# Reshaping a nanobody against a SnoaL-like protein

The target was a SnoaL-like domain-containing protein from Pseudomonadota. The site spanned an arginine-bearing helix, nearby loops and a strand.

Target sequence: MQAADPLAVVQRFFRRAGTAQDVSEIAELVSEDVDWFVAGDLETVPWIGRKAGRAGAAQFYAQIREQLISERFEITTFVAQGERVLALGELASRVRRTGKLIESEFAFDFVVKNGLITRFRLFEDSFAVAAACA

Starting nanobody: QVQLVESGGGLVQAGGSLRLSCAASGRIDSTYDMGWFRQAPGKEREFVAVVEGHGTAEDYAHSVKGRFTISRDNAKNTVYLQMNSLKPEDTAVYYCAVWPLNGEVYTAFYWGQGTQVTVSS

This is the structural model for those sequences.
Amino acid sequence: MQAADPLAVVQRFFRRAGTAQDVSEIAELVSEDVDWFVAGDLETVPWIGRKAGRAGAAQFYAQIREQLISERFEITTFVAQGERVLALGELASRVRRTGKLIESEFAFDFVVKNGLITRFRLFEDSFAVAAACA
Amino acid sequence: QVQLVESGGGLVQAGGSLRLSCAASGRIDSTYDMGWFRQAPGKEREFVAVVEGHGTAEDYAHSVKGRFTISRDNAKNTVYLQMNSLKPEDTAVYYCAVWPLNGEVYTAFYWGQGTQVTVSS
């Protein structure tokens, strides 16, 4: 058993993102010095941008749960090399305020050190995301 | 295509122990997580514990960590939940669940029919 296996940590992260009752449980898998960033239209899309520490990671998922209805979220491929893990897939999420649907392929890019996520990036169709929030 | 049969539920006094088991039939491989959810009357179904499909890593809901232990016999496609130091708030129908690592995270679980656990004060 590999207690700090980066792939296993990322898979656990996604399971907690989908099933945890409290977003703080998701954030427990993130280091306090995490490099967390999601690019896009920061004025239009409230949950993206830079987040600080475990509190920032928890806020990201709290905002997602508050503002979106997930209709589909499918990871089709994991690629792991050393401490780095990529998760590729596609999503469909409806924006509660506008009723508009975000459909996008995605790539999540993680670095995992000592059983904790130290780098988080989500790459997606930022135009589609901003348009759905407008 | 996957069928799950839970057993081991029952009535137990607070502070006691109970062991649940869940046998899976059909095609299950090492890519499936196996675990338990529970649902108390009037409450939503909640996660309890899982044995992850790759390796033998275990994960627990905060409310049961340190009291419950999950284990898995891959040769028998069976998952077990040892429940110690039981409290009345553990009273629920316990459901066995199997889900793929790469499928939809929020849906497409295979579920058992459930087994009742009642903890009397």
């Amino acid at each position: 058993m590999q207690a700090a296996d980066p792939l296993a940590v990322v898979q656990r992260f996604f399971r907690r993102a989908g099933t945890a009752q409290d977003v703080s449980e998701i954030a427990e898998l993130v280091s306090e010095d995490v490099d967390w960033f999601v690019a896009g239209d920061l004025e239009t899309v409230p949950w993206i941008g830079r987040k600080a520490g475990r509190a920032g990671a928890a806020q990201f998922y709290a905002q997602i749960r508050e503002q979106l209805i997930s209709e589909r979220f499918e990871i089709t491929t994991f690629v792991a090399q050393g401490e780095r893990v990529l998760a590729l897939g596609e999503l469909a999420s409806r924006v509660r305020r506008t009723g508009k649907l975000i459909e996008s392929e995605f790539a999540f890019d993680f670095v995992v050190k000592n059983g904790l996520i130290t780098r988080f990036r989500l790459f997606e169709d930022s135009f589609a995301v901003a348009a759905a929030c407008a | 295509q996957v069928q799950l049969v839970e057993s081991g539920g029952g009535l137990v006094q607070a502070g006691g122990s109970l062991r649940l088991s869940c046998a899976a039939s059909g095609r299950i491989d090492s890519t499936y997580d196996m675990g338990w959810f529970r649902q108390a009357p009037g409450k939503e179904r909640e996660f309890v514990a899982v044995v992850e499909g790759h390796g033998t890593a275990e994960d627990y809901a905060h409310s049961v960590k340190g009291r419950f232990t999950i284990s898995r016999d891959n040769a028998k496609n069976t998952v077990y939940l040892q429940m110690n130091s039981l409290k009345p708030e553990d009273t629920a129908v316990y459901y066995c669940a199997v889900w793929p690592l790469n499928g939809e995270v929020y849906t497409a679980f295979y579920w058992g029919q459930g087994t009742q656990v009642t903890v009397s004060s």

All structures and outcomes here were computed, and none was tested experimentally. Residues are numbered sequentially along each chain, not by an antibody scheme. Each trial was compared with the parent, the best design up to that point.

In the starting model, binder D33, E52 and D59 formed salt bridges with target R15, while E52 also reached target R12 and D59 target R16.

## The edges of CDR2 and CDR3

Trial 1 made the swap H54S in CDR2, where the histidine grazed target Q11. The swap left predicted binding about as it was, and the parent stayed. The serine made no lasting contact, suggesting that the histidine had contributed little.

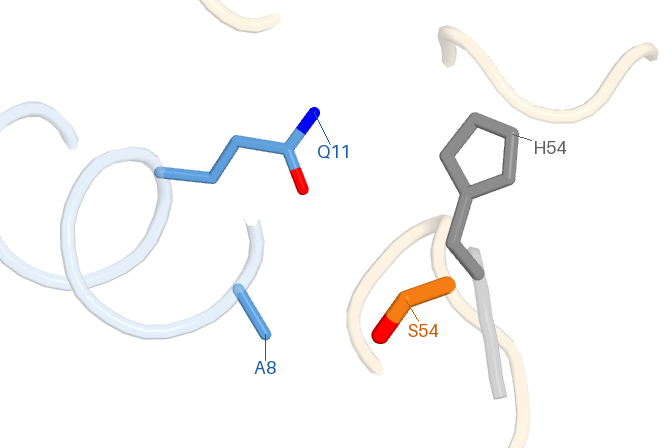
H54S near target A8 and Q11, with the old side chain gray, the new one orange and target residues blue. Dashes in these pictures mark polar contacts in a single prediction; the text follows the consensus of the predictions, so the two can differ.

Trial 2 tried E104D in CDR3, shortening a glutamate that brushed target R72 and F73. The target was predicted to be bound about as well as by the parent, which was kept. The aspartate hydrogen-bonded to the backbone of target F73, perhaps gaining no more than it cost to displace water.

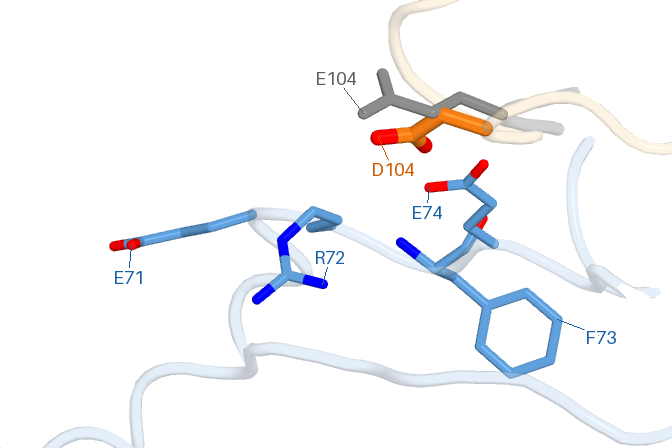
E104D beside target E71, R72, F73 and E74.

## Around the target's arginine helix

Trial 3 made V50A, trimming a CDR2 valine that rested against target R15. The modelled hold became far tighter, and this design became the parent. Alanine only grazed the arginine, but binder F47 now lay against it, and binder D59 gained a salt bridge with target R12. The branched valine had probably crowded R15, keeping its neighbors from settling in.

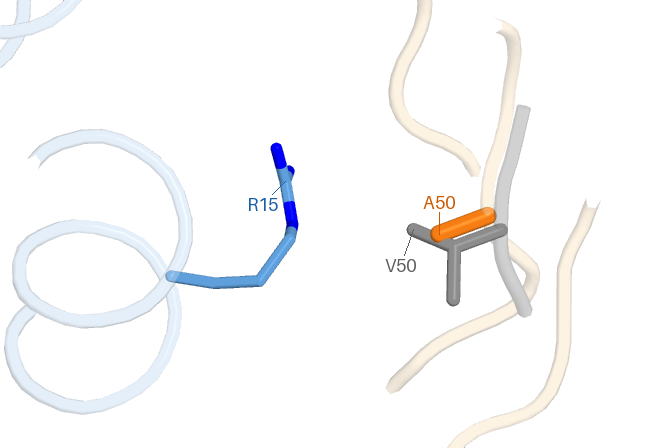
V50A beside target R15.

Trial 4 combined G55T and A57Y in CDR2. The glycine had no stable contact, and the alanine brushed target Q2 and R12. The variant was predicted to be better able to bind, and both swaps were carried forward. T55 lay against target M1, Q2 and A3, and Y57 against target A3 and R12, although binder E52 lost its salt bridge to target R15. The larger side chains plausibly filled space beside the target's N-terminus, but their contributions could not be separated.

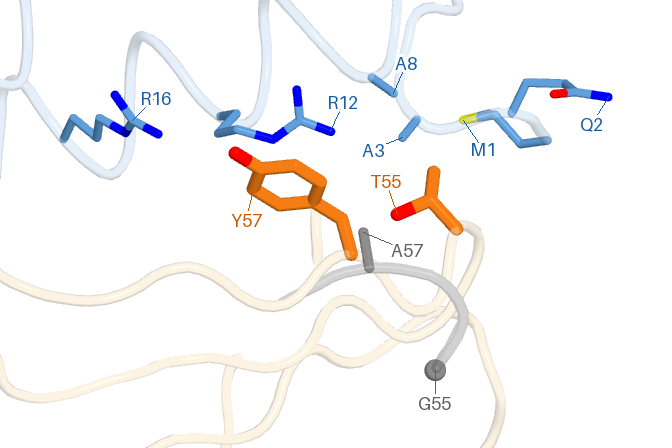
G55T and A57Y with target M1, Q2, A3, A8, R12 and R16, the old binder overlaid on the new pose.

Trial 5 introduced W99M in CDR3, where the tryptophan leaned on target R15. This binder outbound the parent in the prediction and replaced it. Methionine kept the contact, and binder D33 and E52 regained salt bridges with that arginine, though binder F47 and V105 lost some packing. A slimmer, flexible side chain probably let R15 reach its acidic partners.

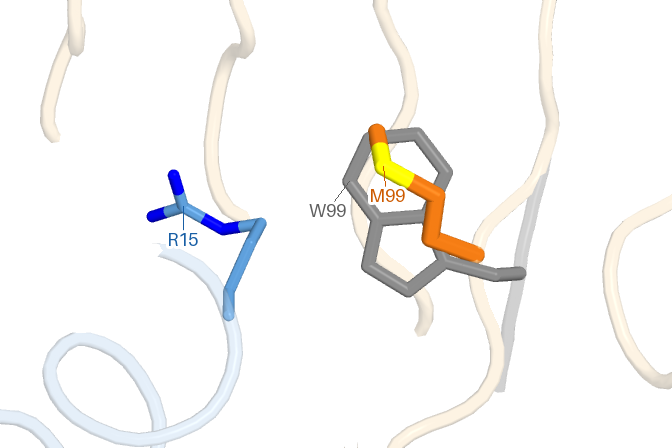
W99M beside target R15.

## The target's N-terminus

Trial 6 tested T55E, replacing the threonine that lay along target M1, Q2 and A3. The swap lowered predicted binding sharply and was discarded. The glutamate touched target Q2 and A8, but gave up M1 and A3 and came close to target D5. Repulsion between the two acids, together with the lost packing, was the likely cause.

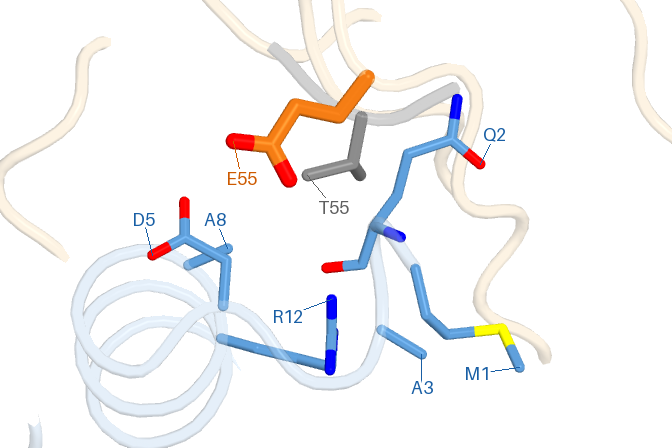
T55E among target M1, Q2, A3, D5, A8 and R12.

## Contacts along CDR3 and CDR2

Trial 7 paired E104V with Y106I. The glutamate had lightly touched target F73, and the tyrosine target G18 and T19. Together the swaps left computed binding about level, and neither was kept. V104 nestled against target F14 and F73, while I106 only skimmed target G18. Either both swaps mattered little or their effects cancelled.

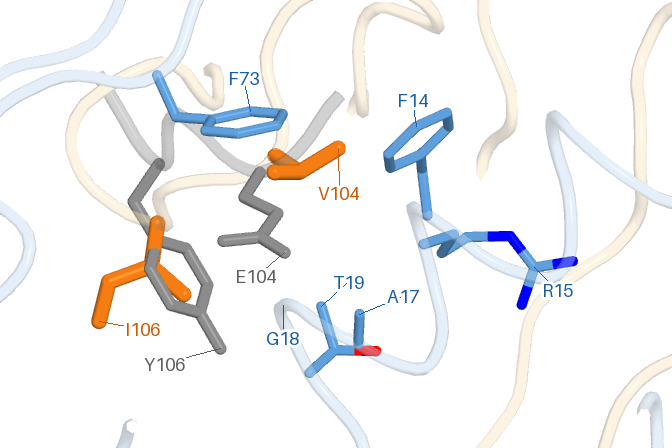
E104V and Y106I with target F14, R15, A17, G18, T19 and F73.

Trial 8 made D59N, neutralizing the CDR2 aspartate that bridged target R15 and R16. The target was predicted to be bound less well than by the parent, so the swap was dropped. The nanobody adopted a different pose, with the asparagine hydrogen-bonded to the backbone of target T19. An amide cannot form salt bridges, so the charge had probably helped anchor the binder.

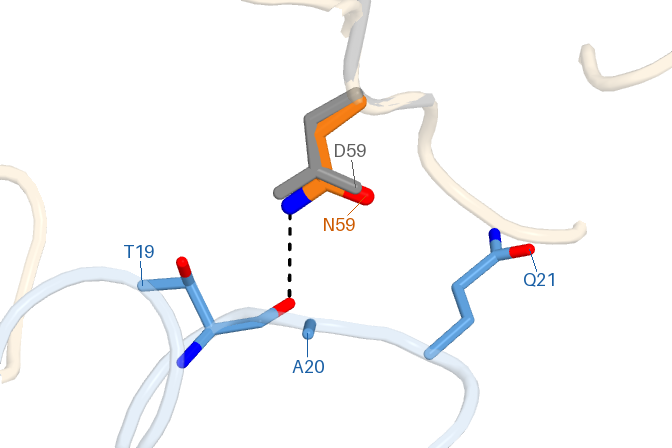
D59N with target T19, A20 and Q21, the old binder overlaid on the new pose.

Trial 9 combined Y57V and E104N. The tyrosine packed against target A3 and R12 and hydrogen-bonded to target R16, while the glutamate grazed target F73. The modelled hold was neither tighter nor looser, and the parent remained. In a shifted pose, V57 kept the packing without the hydrogen bond, and N104 met target L7 and Q11. The tyrosine's bond thus seemed dispensable, though new contacts may have compensated.

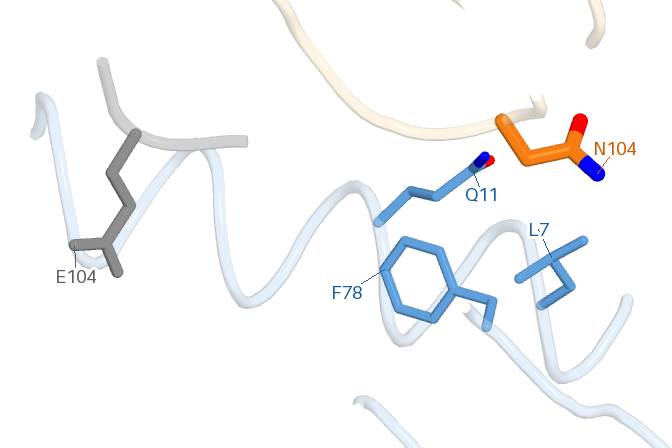
E104N with target L7, Q11 and F78, the old binder overlaid on the new pose.

Trial 10 tried L101E in CDR3, where leucine rested on target Q11. The variant was expected to be less able to bind and was set aside. The glutamate scarcely reached Q11, so a nonpolar contact had apparently been traded for a charge without a partner.

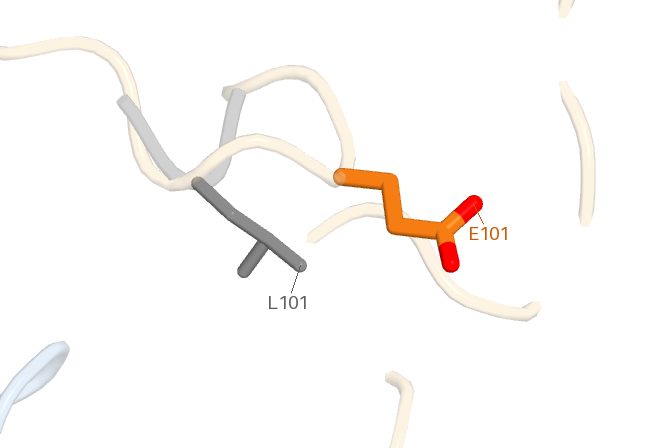
L101E, with the old binder overlaid on the new pose and no target residue near enough to draw.

Trial 11 made Y57D, replacing the tyrosine that contacted target A3, R12 and R16. This binder fell far short of the parent in the prediction and was not kept. Despite the nearby arginines, the aspartate made only glancing contacts, and binder T55 lost its packing on target A3. Position 57 seemed to need nonpolar surface rather than negative charge.

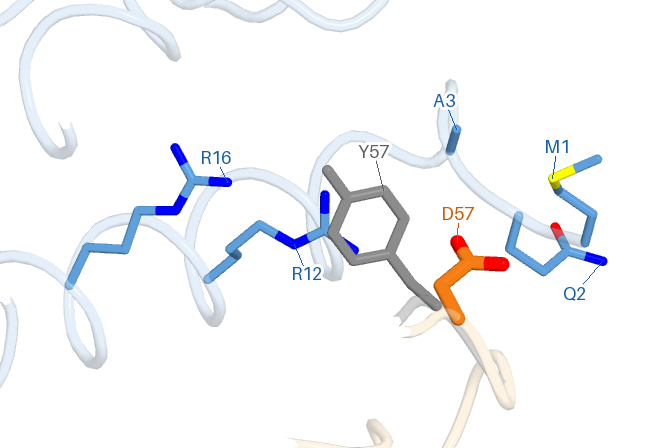
Y57D with target M1, Q2, A3, R12 and R16.

## The target's strand and its surroundings

Trial 12 combined H54S and N102I. The histidine now lay against target M1, and the CDR3 asparagine shared a backbone hydrogen bond with target I75. The pair raised predicted binding and gave the next parent. S54 still touched target M1, while I102 packed along target I75, T76, T77 and F78. Binder G103 took up the backbone bond to I75, and binder V105 packed against that residue. The new hydrophobic contact was the likelier cause, since H54S alone had changed little, but that test used an earlier parent.

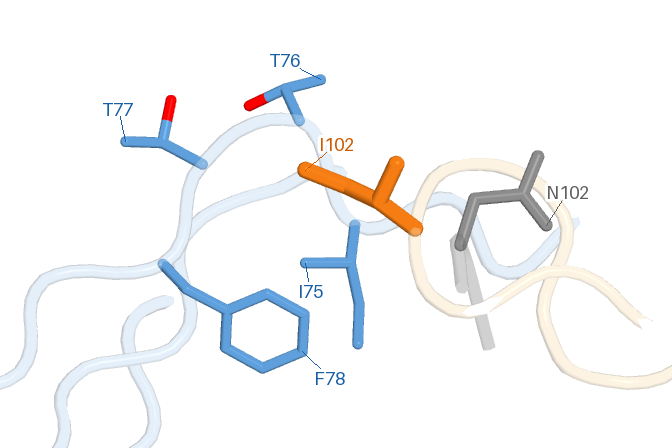
N102I beside target I75, T76, T77 and F78.

Trial 13 made L101V, shortening the leucine on target Q11. The swap left predicted binding essentially unchanged, and leucine was retained. Valine preserved the contact that glutamate had largely lost, suggesting that nonpolar character mattered more than length.

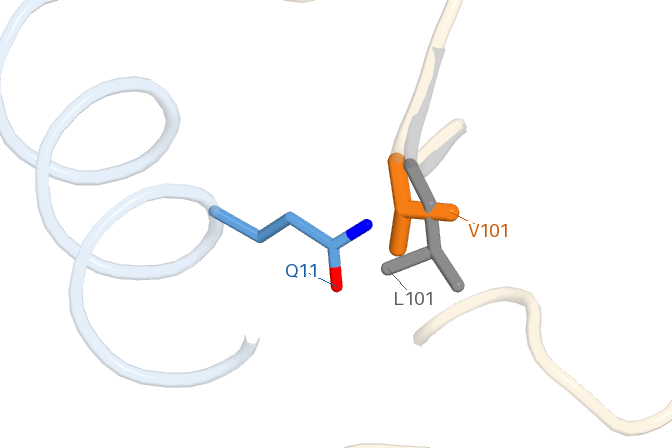
L101V beside target Q11.

Trial 14 paired D59E with G103D. The aspartate bridged target R15 and R16, and the glycine bonded to the backbone of target I75. The target was predicted to be bound far less well, and the parent stayed. E59 kept both salt bridges but approached target E25, while binder H62 lost its contacts with target E25 and E28. D103 made no stable contact. Charge repulsion, the lost backbone bond or both could have been responsible.

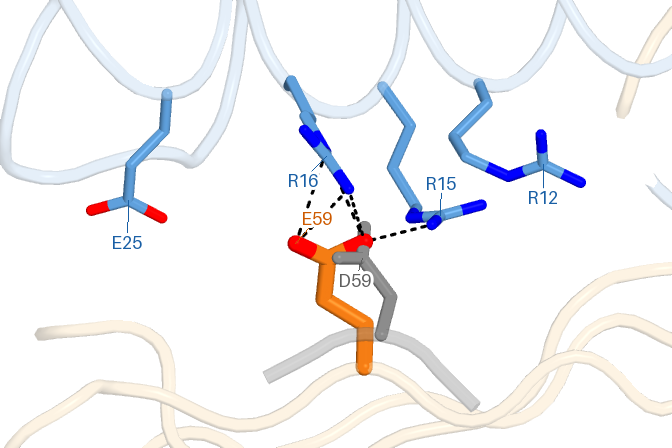
D59E with target R12, R15, R16 and E25.

Trial 15 enlarged two residues through Y57W and V105I. The tyrosine contacted target A3, R12 and R16, and the valine target F73 and I75. The modelled hold loosened, and neither swap was kept. W57 retained the packing but not the hydrogen bond to target R16. I105 additionally reached target F14, yet binder I102 lost target T77 and binder Y106 lost target A17. Extra bulk at either position may have disturbed the fit.

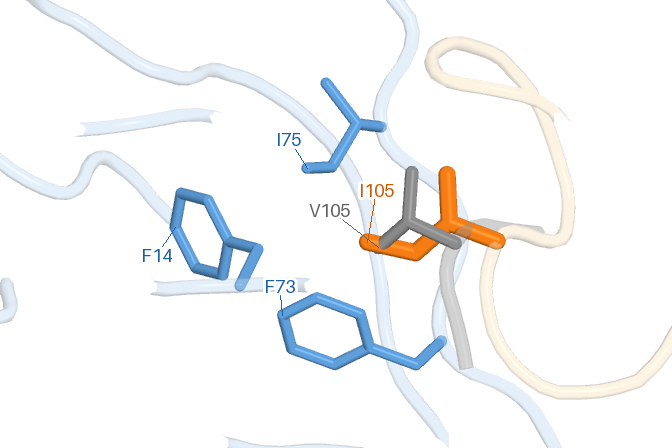
V105I with target F14, F73 and I75.

## The whole interface

The best design came from trial 12 and carried V50A, H54S, G55T, A57Y, W99M and N102I. It was predicted to bind far better than the starting nanobody, with a confidently modelled interface.

Final sequence: QVQLVESGGGLVQAGGSLRLSCAASGRIDSTYDMGWFRQAPGKEREFVAAVEGSTTYEDYAHSVKGRFTISRDNAKNTVYLQMNSLKPEDTAVYYCAVMPLIGEVYTAFYWGQGTQVTVSS

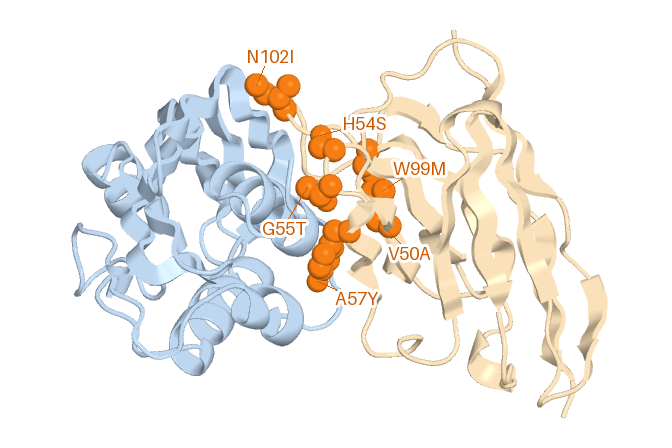
The final complex, with the target pale blue, the binder pale orange and side chains that differ from the start as orange spheres.

The predictions favored acidic binder residues at 33, 52 and 59 around target R12, R15 and R16, with room left for R15 by a small residue at 50 and a slender one at 99. Toward the target's N-terminus they favored uncharged packing, with threonine at 55 and tyrosine, or possibly valine, at 57. In CDR3 they favored leucine or valine at 101, and I102, G103 and V105 along the target's strand. Binder positions 54 and 104 appeared tolerant, while framework F37, E46, F47 and H62 supplied contacts that no swap tested directly.

The predictions argued against acids at binder positions 55, 57 and 101, and against neutralizing D59. The pairs D59E with G103D and Y57W with V105I were also disfavored. Negative charge appeared useful where it met an arginine, and costly where it replaced packing or approached the target's own acids.